A glutamate sits on one of the target's helices and takes hydrogen bonds from the binder's backbone, just where the binder's first helix begins. It belongs to DppD, the ATP-binding protein of a bacterial dipeptide ABC transporter, and our binder is an 83-residue miniprotein. All the structures and outcomes here are predicted by computer; none comes from an experiment.

Here is the target: MPLAIVAPLMPSVPPFASGDRFAPAAPLLEVRNLRVALPAAGGLVGAVQNVSFALERGRTLALVGESGSGKTMTALSLLRIQPPGSQTSGQILLRSRREGDIDLGHLDEKSGLLYKVRGGLISIIFQEPMTALSPVHTIGRQIDEAILLHYDVSPAAAQRRTLEMLAKVGITNADERYHQFPHELSGGLRQRAVVAMALVGRPELLIADEPTTALDMTMQAQILGLIKGLQREIGCAVLLITHDFGVVAQMADQVAVMHHGEIVERGDVRTVLRQPQHPHTRALLHALPGQRRRRGAGV

And here is the starting binder: SKGYGILFRLRLFLIEMYFFLYDNRPELLGKFKAMLEELRKYFAAQGRPPTDDEVEDKAIELARKYFGEKIPEEVEYFKKILL

In silico complex, binder last:
């Protein structure tokens, strides 16, 4: 067995506007029979019970469900950041253009390849804003690190790339904002910085875990549009975690509805939204403001 | 070497702790928010960028302060993510 070989840094940061490649037939990500059990007082509890799905390059799959449905735990398993004491089985195949085929579920915990996956090949926007950015570092340094960990470039080149991305995500005065901490930004600017950090390294897959839950509806639409626009430019796949079918309608190509750790319905977004089959899917759709209109509500 | 930058390790430390609490001890999420605010204020008071060692040491200290009695085994696991 080779001594702990760290995967080499990429030689340069690709341009934001990359050339198109004709996508191969095989999916970028294939999850087979994923099970995740979490420790609890009485033993292990199955948070993800037998989940299988695939995600194609350049496409968006939404995992939709209520709190506790297993959607976030499914996403965390792709990066091998499940809680301590959890037990995971199944296969997670990533067919990377940069690194070849990777079975994420069976990589050594200290593998250099796993660390290349985390933040390089797969980036994540976390559900909780408090964990999305370090509270003790400037946003410029955090976005620079996403580049410097994965590319062999100078700090000055990383800063220039960071400033370009800050401008791309609509942050005015990028030079000043580069030096600011997350708490010095409005919620909207903070979320734009989070998007910048997630995408500056041109990942092959973005996991977006409730990326707009803390935002008002106008800002939500802007952030979702920003993510979609950058997705088209970069060509990455998106795994979208949400409880909001409005977000699904705006962002997704395919939907998988999760309930109690299982996928209970899946399909093309238009089919699932128009002809929901499972009672849980119907319940989630009826909870939308326009679908849950109460008689006599004055509208 | 530690091999990976402090920011990557810190974010993993925080996210692992967050999801453990969210899934198993949601009543402690208020303390998680308090821990983060104390961490932020501590380094803001110094008026200079923190070193990697300072971030590691303070994050572990605060994790033990806020959670060492309630989830001691998990705090020791989270420490290993950071170190």
């Amino acid at each position: 067995m080779p001594l702990a070989i760290v995967a080499p840094l990429m030689p340069s940061v690709p341009p934001f506007a990359s050339g198109d490649r004709f996508a191969p037939a095989a999916p970028l990500l294939e999850v087979r029979n994923l099970r995740v059990a979490l420790p609890a007082a009485g033993g292990l509890v199955g948070a993800v019970q037998n989940v299988s799905f695939a995600l194609e390059r350049g496409r968006t799959l939404a995992l939709v469900g209520e709190s506790g449905s297993g959607k976030t735990m499914t996403a965390l398993s792709l990066l091998r950041i499940q809680p301590p004491g959890s037990q995971t089985s199944g296969q997670i195949l990533l067919r990377s253009r940069r690194e070849g085929d990777i079975d994420l579920g069976h990589l050594d915990e200290k593998s250099g390849l796993l660390y290349k996956v985390r933040g390089g090949l797969i980036s994540i926007i976390f559900q909780e804003p408090m964990t999305a950015l370090s509270p003790v570092h400037t946003i410029g340094r955090q976005i620079d690190e996403a580049i410097l960990l994965h590319y062999d470039v100078s700090p000055a080149a990383a800063q220039r790339r960071t400033l370009e991305m800050l401008a791309k995500v609509g942050i005015t005065n990028a030079d000043e904002r580069y030096h600011q901490f997350p708490h010095e930004l409005s919620g909207g600017l903070r979320q734009r910085a989070v998007v910048a950090m997630a995408l500056v390294g041109r990942p092959e897959l973005l996991i977006a875990d409730e990326p707009t839950t803390a935002l008002d509806m106008t800002m939500q639409a802007q952030i979702l549009g920003l993510i979609k626009g950058l997705q088209r430019e970069i060509g990455c796949a998106v795994l979208l975690i949400t409880h909001d079918f409005g977000v699904v309608a705006q962002m997704a190509d395919q939907v998988a509805v999760m309930h109690h750790g299982e996928i209970v319905e899946r399909g093309d977004v238009r089919t699932v939204l128009r002809q929901p089959q499972h009672p849980h899917t119907r319940a989630l759709l009826h909870a939308l403001p326009g679908q849950r209109r109460r008689r006599g509500a004055g509208v | 070497s530690k091999g990976y930058g402090i920011l990557f390790r810190l974010r993993l430390f925080l996210i692992e702790m967050y999801f453990f609490l969210y899934d198993n001890r949601p009543e402690l999420l208020g303390k998680f928010k308090a821990m983060l605010e104390e961490l932020r204020k501590y380094f803001a008071a110094q008026g200079r960028p923190p070193t990697d060692d300072e971030v590691e040491d303070k994050a572990i200290e605060l994790a033990r302060k806020y959670f060492g009695e309630k989830i001691p085994e998990e705090v020791e696991y989270f420490k290993k993510i950071l170190l």

The binder's first helix runs from that glutamate, E145, toward the target's P83 and P84, while its second helix lies along a target loop from M130 to V136. We compare each design with the best one so far, which we call the reference.

We begin with L36V, in the second helix, where the leucine rests on the target's M130. The swap is predicted to be neutral. Valine keeps that contact and also meets the target's P135, to no evident advantage, so the starting binder remains the reference.

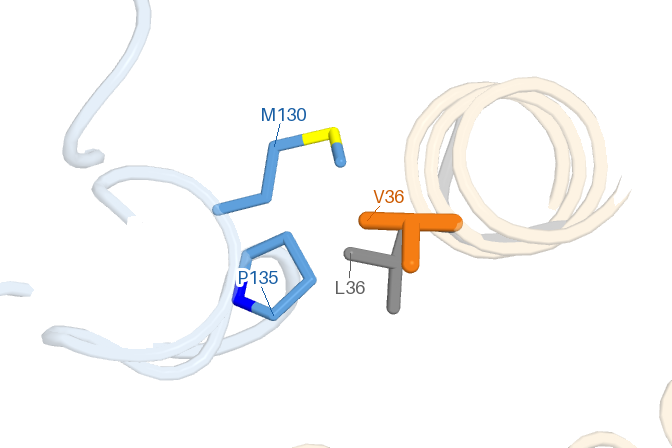
L36V beside the target's M130 and P135, with the old side chain in gray, the new one in orange and target residues in blue. In every panel, a dashed line is a polar contact in that particular model; the description keeps to bonds found in a majority of the models.

Now take L7E with D52P. L7, in the first helix, lies against the target's H137, R141, Q142 and E145, and its backbone bonds to E145. D52, in the third helix, forms a salt bridge with R141. The result is a large predicted loss, and the binder can no longer be placed reliably on the target. A charge in a packed position, a missing salt bridge and a proline in a helix could each contribute.

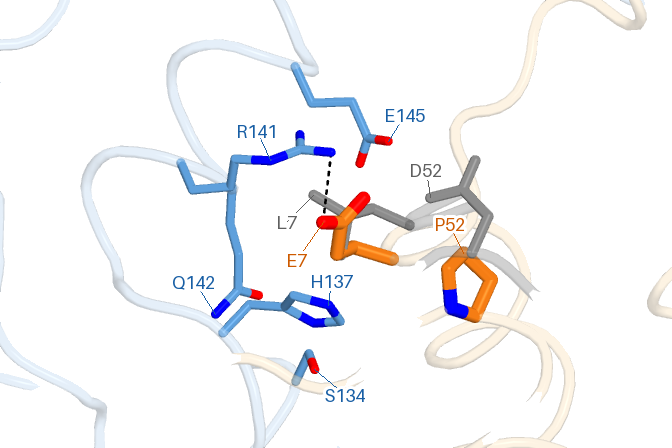
L7E and D52P, with the target's H137, R141, Q142 and E145.

I6V shortens a first-helix residue that only grazes the target's H137, R141 and E145. Predicted affinity hardly moves, and we keep isoleucine. Valine still brushes H137, so the missing methyl group probably has little work to do.

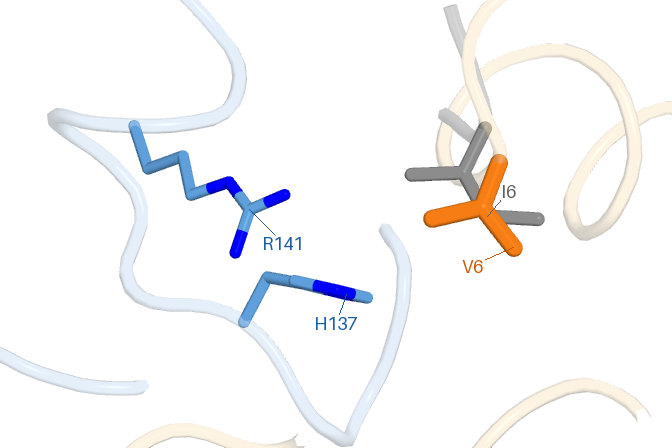
I6V near the target's H137 and R141.

At the other end of that helix, consider D23F with N24V. The aspartate makes only glancing contact with the target's L38 and M73, as does the asparagine with P39. This pair is predicted to strengthen binding greatly. F23 settles against the target's L38, M73 and P83, V24 sits on P39, and the binder's F20 now reaches P84. Nonpolar side chains likely suit this patch of leucine, methionine and prolines better than polar ones, though we cannot divide the credit here. Both swaps enter the reference.

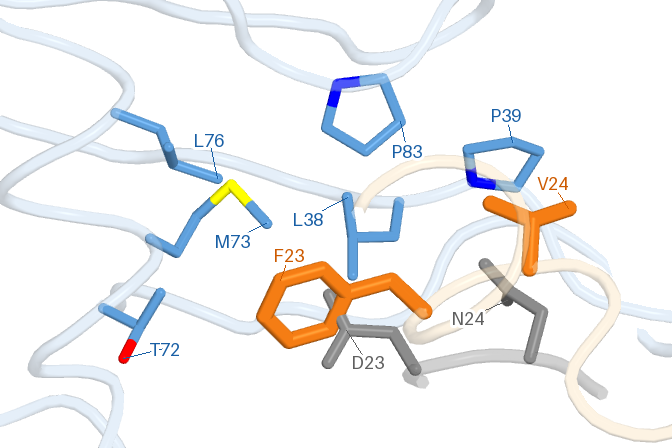
D23F and N24V, with the target's L38, P39, M73 and P83.

F8Y adds a hydroxyl to a first-helix ring that lies on the target's R118 and L149. It is predicted to be harmless, but offers no reason to change the reference. Tyrosine trades R118 for the target's Y115 while keeping L149 and the backbone hydrogen bond to E145. Either ring seems to serve.

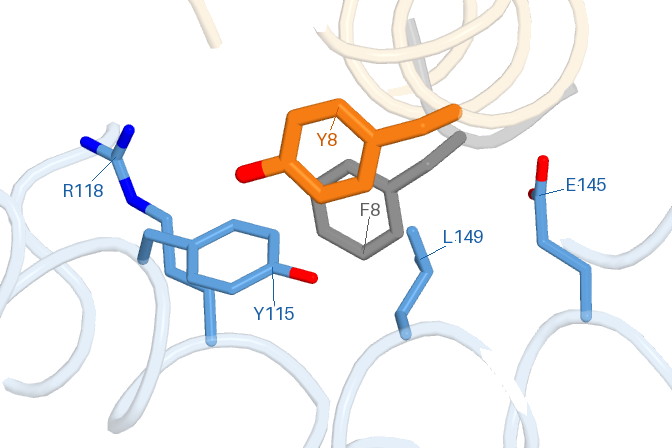
F8Y among the target's Y115, R118, E145 and L149.

What about F8D, which replaces that same ring on R118 and L149 with a short acid? Predicted affinity decreases. The backbone bond and the L149 contact survive, but the aspartate sits close to the target's E145, and farther off the binder's V24 leaves P39. Since tyrosine is tolerated, the likely costs are repulsion between the acids and the loss of a broad ring.

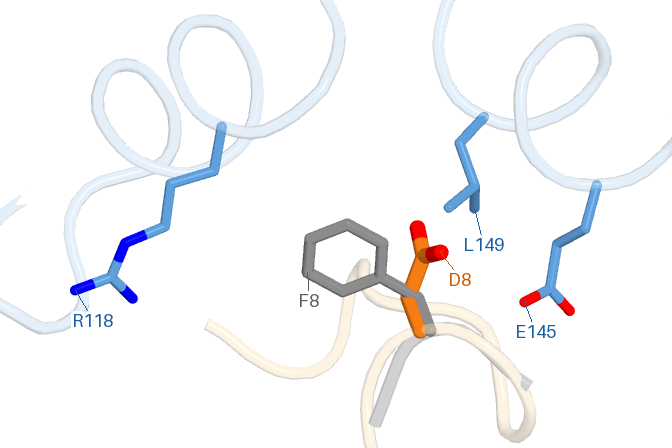
F8D with the target's R118, E145 and L149.

The next design combines G5K and F23W. G5, in the binder's opening loop, skims the target's E145 and L149, while F23 lies on L38, M73 and P83. Together the swaps are predicted to be strongly deleterious. Lysine finds no lasting partner, and tryptophan exchanges P83 for the target's T72. The binder also loses L7's backbone bond to E145, F8's contact with R118 and V24's with P39. The loop may need glycine's flexibility, or tryptophan may be too bulky; this design cannot tell us which.

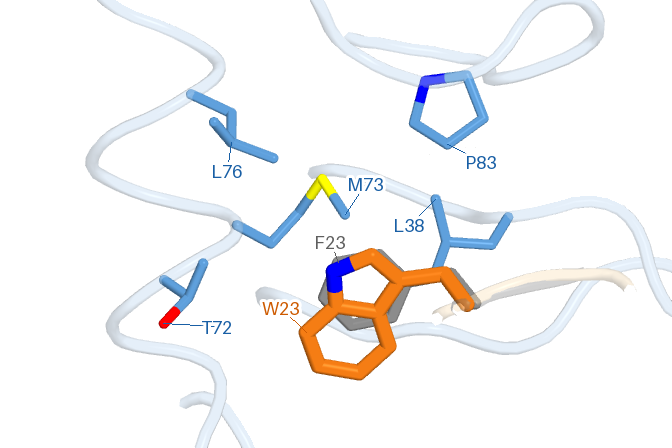
F23W with the target's L38, T72, M73 and P83.

D52Q puts a neutral amide in place of the acid that pairs with the target's R141. This is predicted to weaken binding. Glutamine makes no stable contact, and the binder's L39 and V55 come away from the target's V136 and H137. A new backbone bond from I6 to the target's E145 apparently cannot make up for the lost salt bridge.

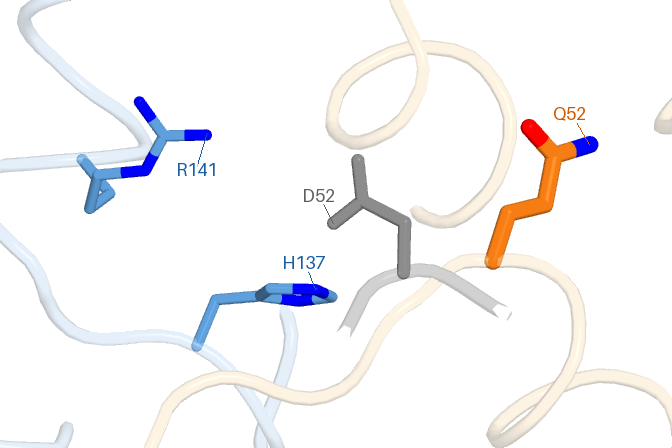
D52Q near the target's H137 and R141.

With D52L, the same partner of R141 becomes a hydrophobic residue. Here too we get a predicted loss. Leucine does not engage the target, and V55 again leaves the target's H137. Polar and nonpolar replacements both fall short, which suggests that aspartate's negative charge is what matters.

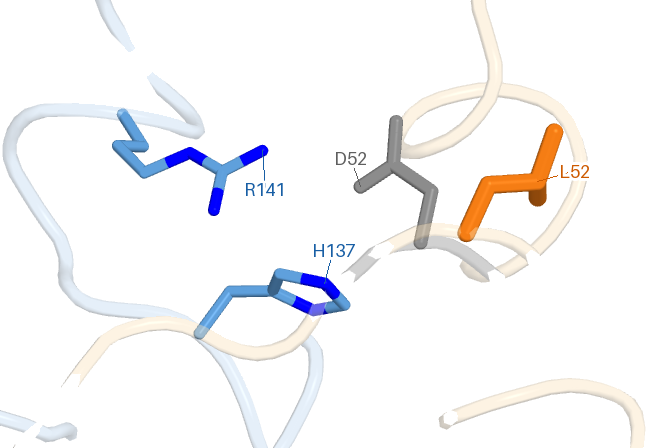
D52L near the target's H137 and R141.

F23V puts a small branched side chain where the ring spans the target's L38, M73 and P83. The swap is predicted to be harmful. Valine reaches only M73, and the neighboring V24 loses the target's P39. Being nonpolar is apparently not enough here: the side chain also needs the reach to cover the patch.

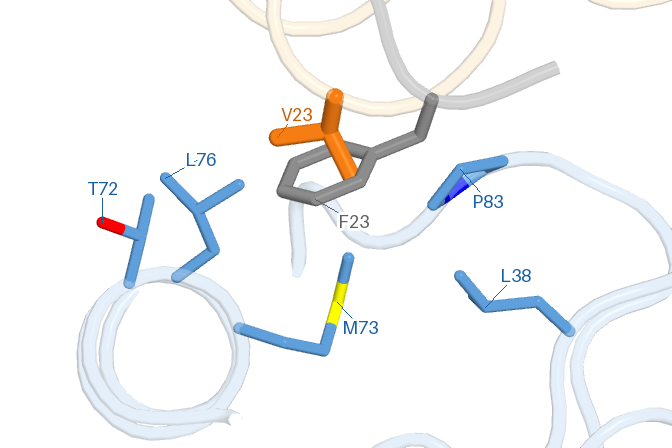
F23V with the target's L38, M73 and P83.

Back in the second helix, L36F enlarges the residue resting on the target's M130. Predicted affinity is essentially unchanged, and the reference stands. The ring adds the target's P135, and the binder's K33 leaves M130 for a salt bridge with E128, while L39 and V55 give up contacts with the target's V136 and H137. These changes may simply cancel.

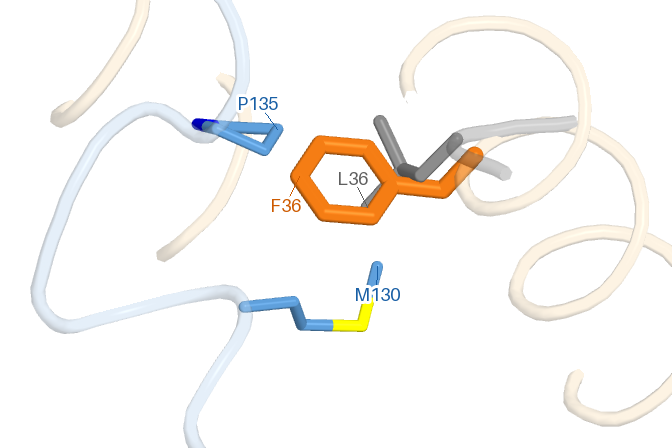
L36F beside the target's M130 and P135.

One turn earlier, F32I changes another residue that leans on the target's M130. We see a predicted loss. Isoleucine has no consistent contact with the target, and V24 again slips off the target's P39. The shorter side chain probably cannot cross the gap that the ring fills.

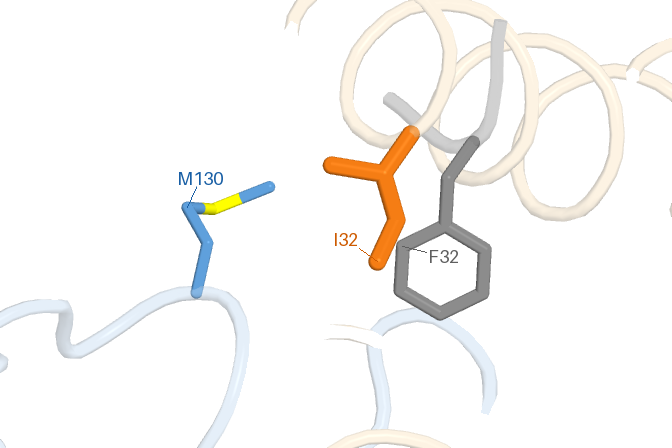
F32I beside the target's M130.

Now we return to L36V, replacing the leucine on the target's M130 in a reference that carries F23 and V24. This time predicted affinity increases sharply, and the design becomes the reference. Valine touches M130 and P135, and the binder's R11 and F32 pick up the target's L133 and T131, although Y18 and V55 lose some packing. Valine's own contacts are the same as when the swap was neutral, so they do not explain the difference. Perhaps the first-helix swaps seat the binder in a way that favors a smaller residue here. A result in one background need not hold in another.

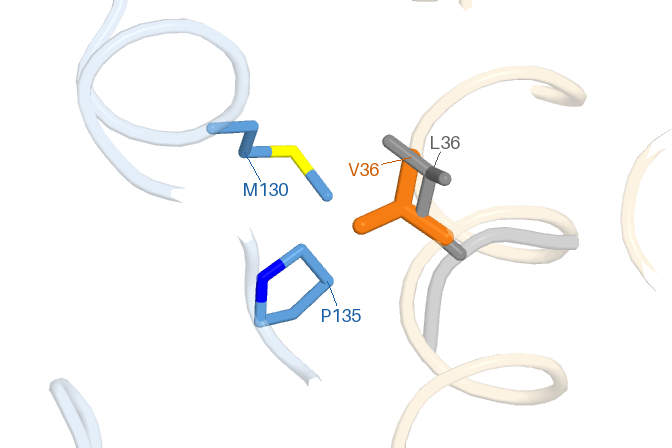
L36V with the target's M130 and P135.

L7I moves the branch point of the side chain nestled against the target's H137, R141, Q142 and E145. It is predicted to be beneficial, and we carry it forward. Isoleucine has the same partners and the same backbone bond to E145. A closer fit is plausible, but the contacts alone do not show why it helps.

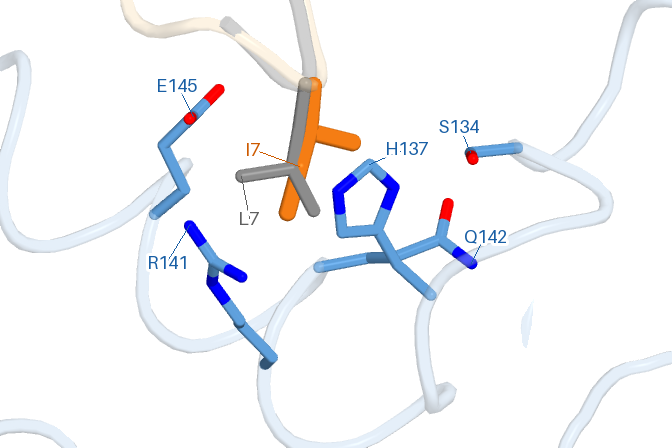
L7I among the target's H137, R141, Q142 and E145.

G5E with I15E introduces two acids. G5 lightly touches the target's E145 and L149, and I15, midway along the first helix, sits on F126 and T131. The pair is predicted to weaken binding severely. E5 presses against the like-charged E145, while E15 keeps isoleucine's partners, putting a charge against an aromatic ring. The binder's Y4 and I6 lose their hydrogen bonds to the target's R118 and E145. Repulsion, the cost of taking a charge out of water, or both could be responsible.

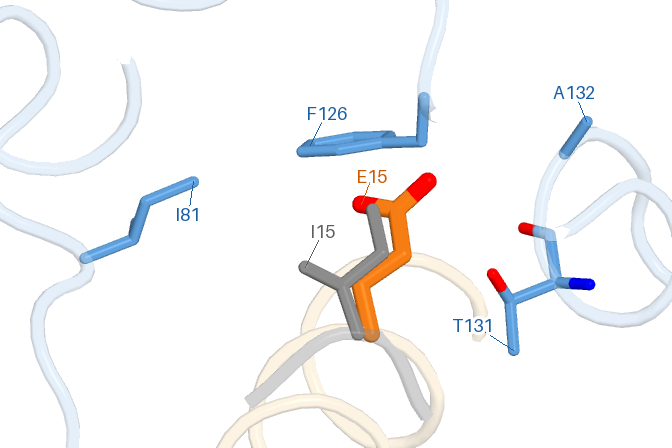
I15E with the target's I81, F126, T131 and A132.

G3L and P50L both fall in binder loops. G3 has only faint contact with the target's Y115 and L149, and P50 with V136, H137 and R141. Predicted affinity decreases steeply, and no trustworthy arrangement of the complex emerges. Glycine permits unusual backbone angles and proline restricts them, so either may be shaping its loop in a way leucine cannot.

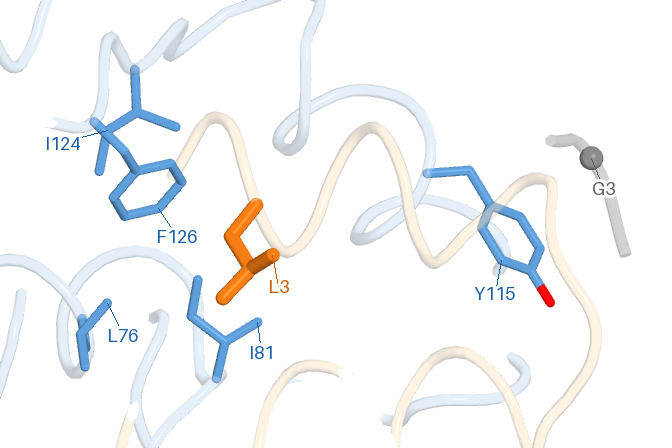
G3L laid onto the reference's pose, with the target's L76, I81, Y115, I124 and F126.

Consider Y4S with F20W. Y4, in the opening loop, lies on the target's Y115 and R118 and hydrogen-bonds to R118; F20, in the first helix, covers P83 and P84. The combination is predicted to be neutral, so the reference stays. Serine merely brushes the target's Y115 and L149, while tryptophan keeps both prolines and adds a hydrogen bond to the backbone of P84. One swap may offset the other, or neither may matter much.

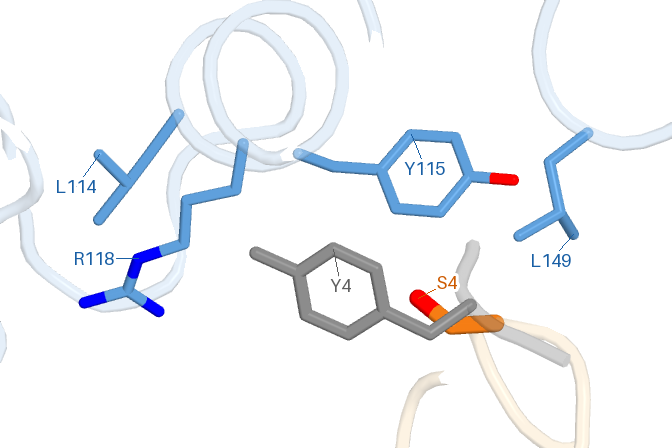
Y4S with the target's L114, Y115, R118 and L149.

The best design overall, then, carries L7I, D23F, N24V and L36V. It shows a large predicted gain over the start, and its interface is modelled with confidence.

Here is its sequence: SKGYGIIFRLRLFLIEMYFFLYFVRPELLGKFKAMVEELRKYFAAQGRPPTDDEVEDKAIELARKYFGEKIPEEVEYFKKILL

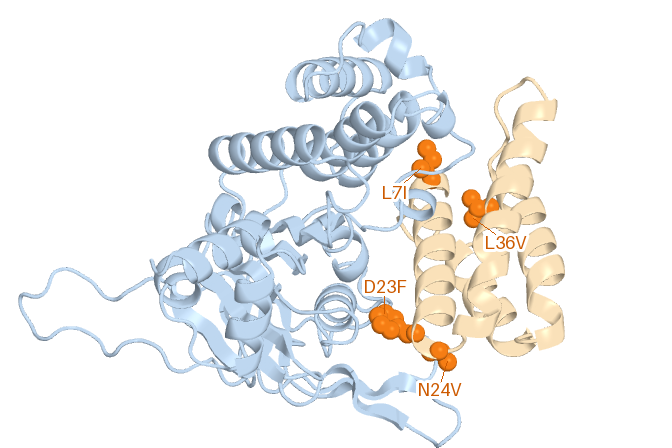
The whole final complex, with the target in pale blue, the binder in pale orange and the side chains that differ from the start as orange spheres.

So what does this target want from a binder? The predictions favor a first helix with a largely nonpolar face, held at both ends. At its beginning, the backbone of residues 6 to 8 bonds to the target's E145, with isoleucine preferred to leucine at position 7 and an aromatic ring at 8. In the middle, I15 and F19 lie against the target's F126. At the far end, a ring at 20, phenylalanine at 23 and valine at 24 cover the target's L38, P39, M73, P83 and P84.

On the second helix, the predictions favor phenylalanine at 32 and, once F23 and V24 are present, valine at 36, facing the target's M130, T131 and P135. On the third, they favor aspartate at 52 to pair with the target's R141.

They argue against an acid at position 8, smaller side chains at 23 or 32, and removing the charge at 52. More tentatively, because these swaps come only in pairs, they also argue against charges at 5, 7 and 15, tryptophan at 23, and replacing the binder's G3 and P50, which may matter for its shape even though they scarcely meet the target.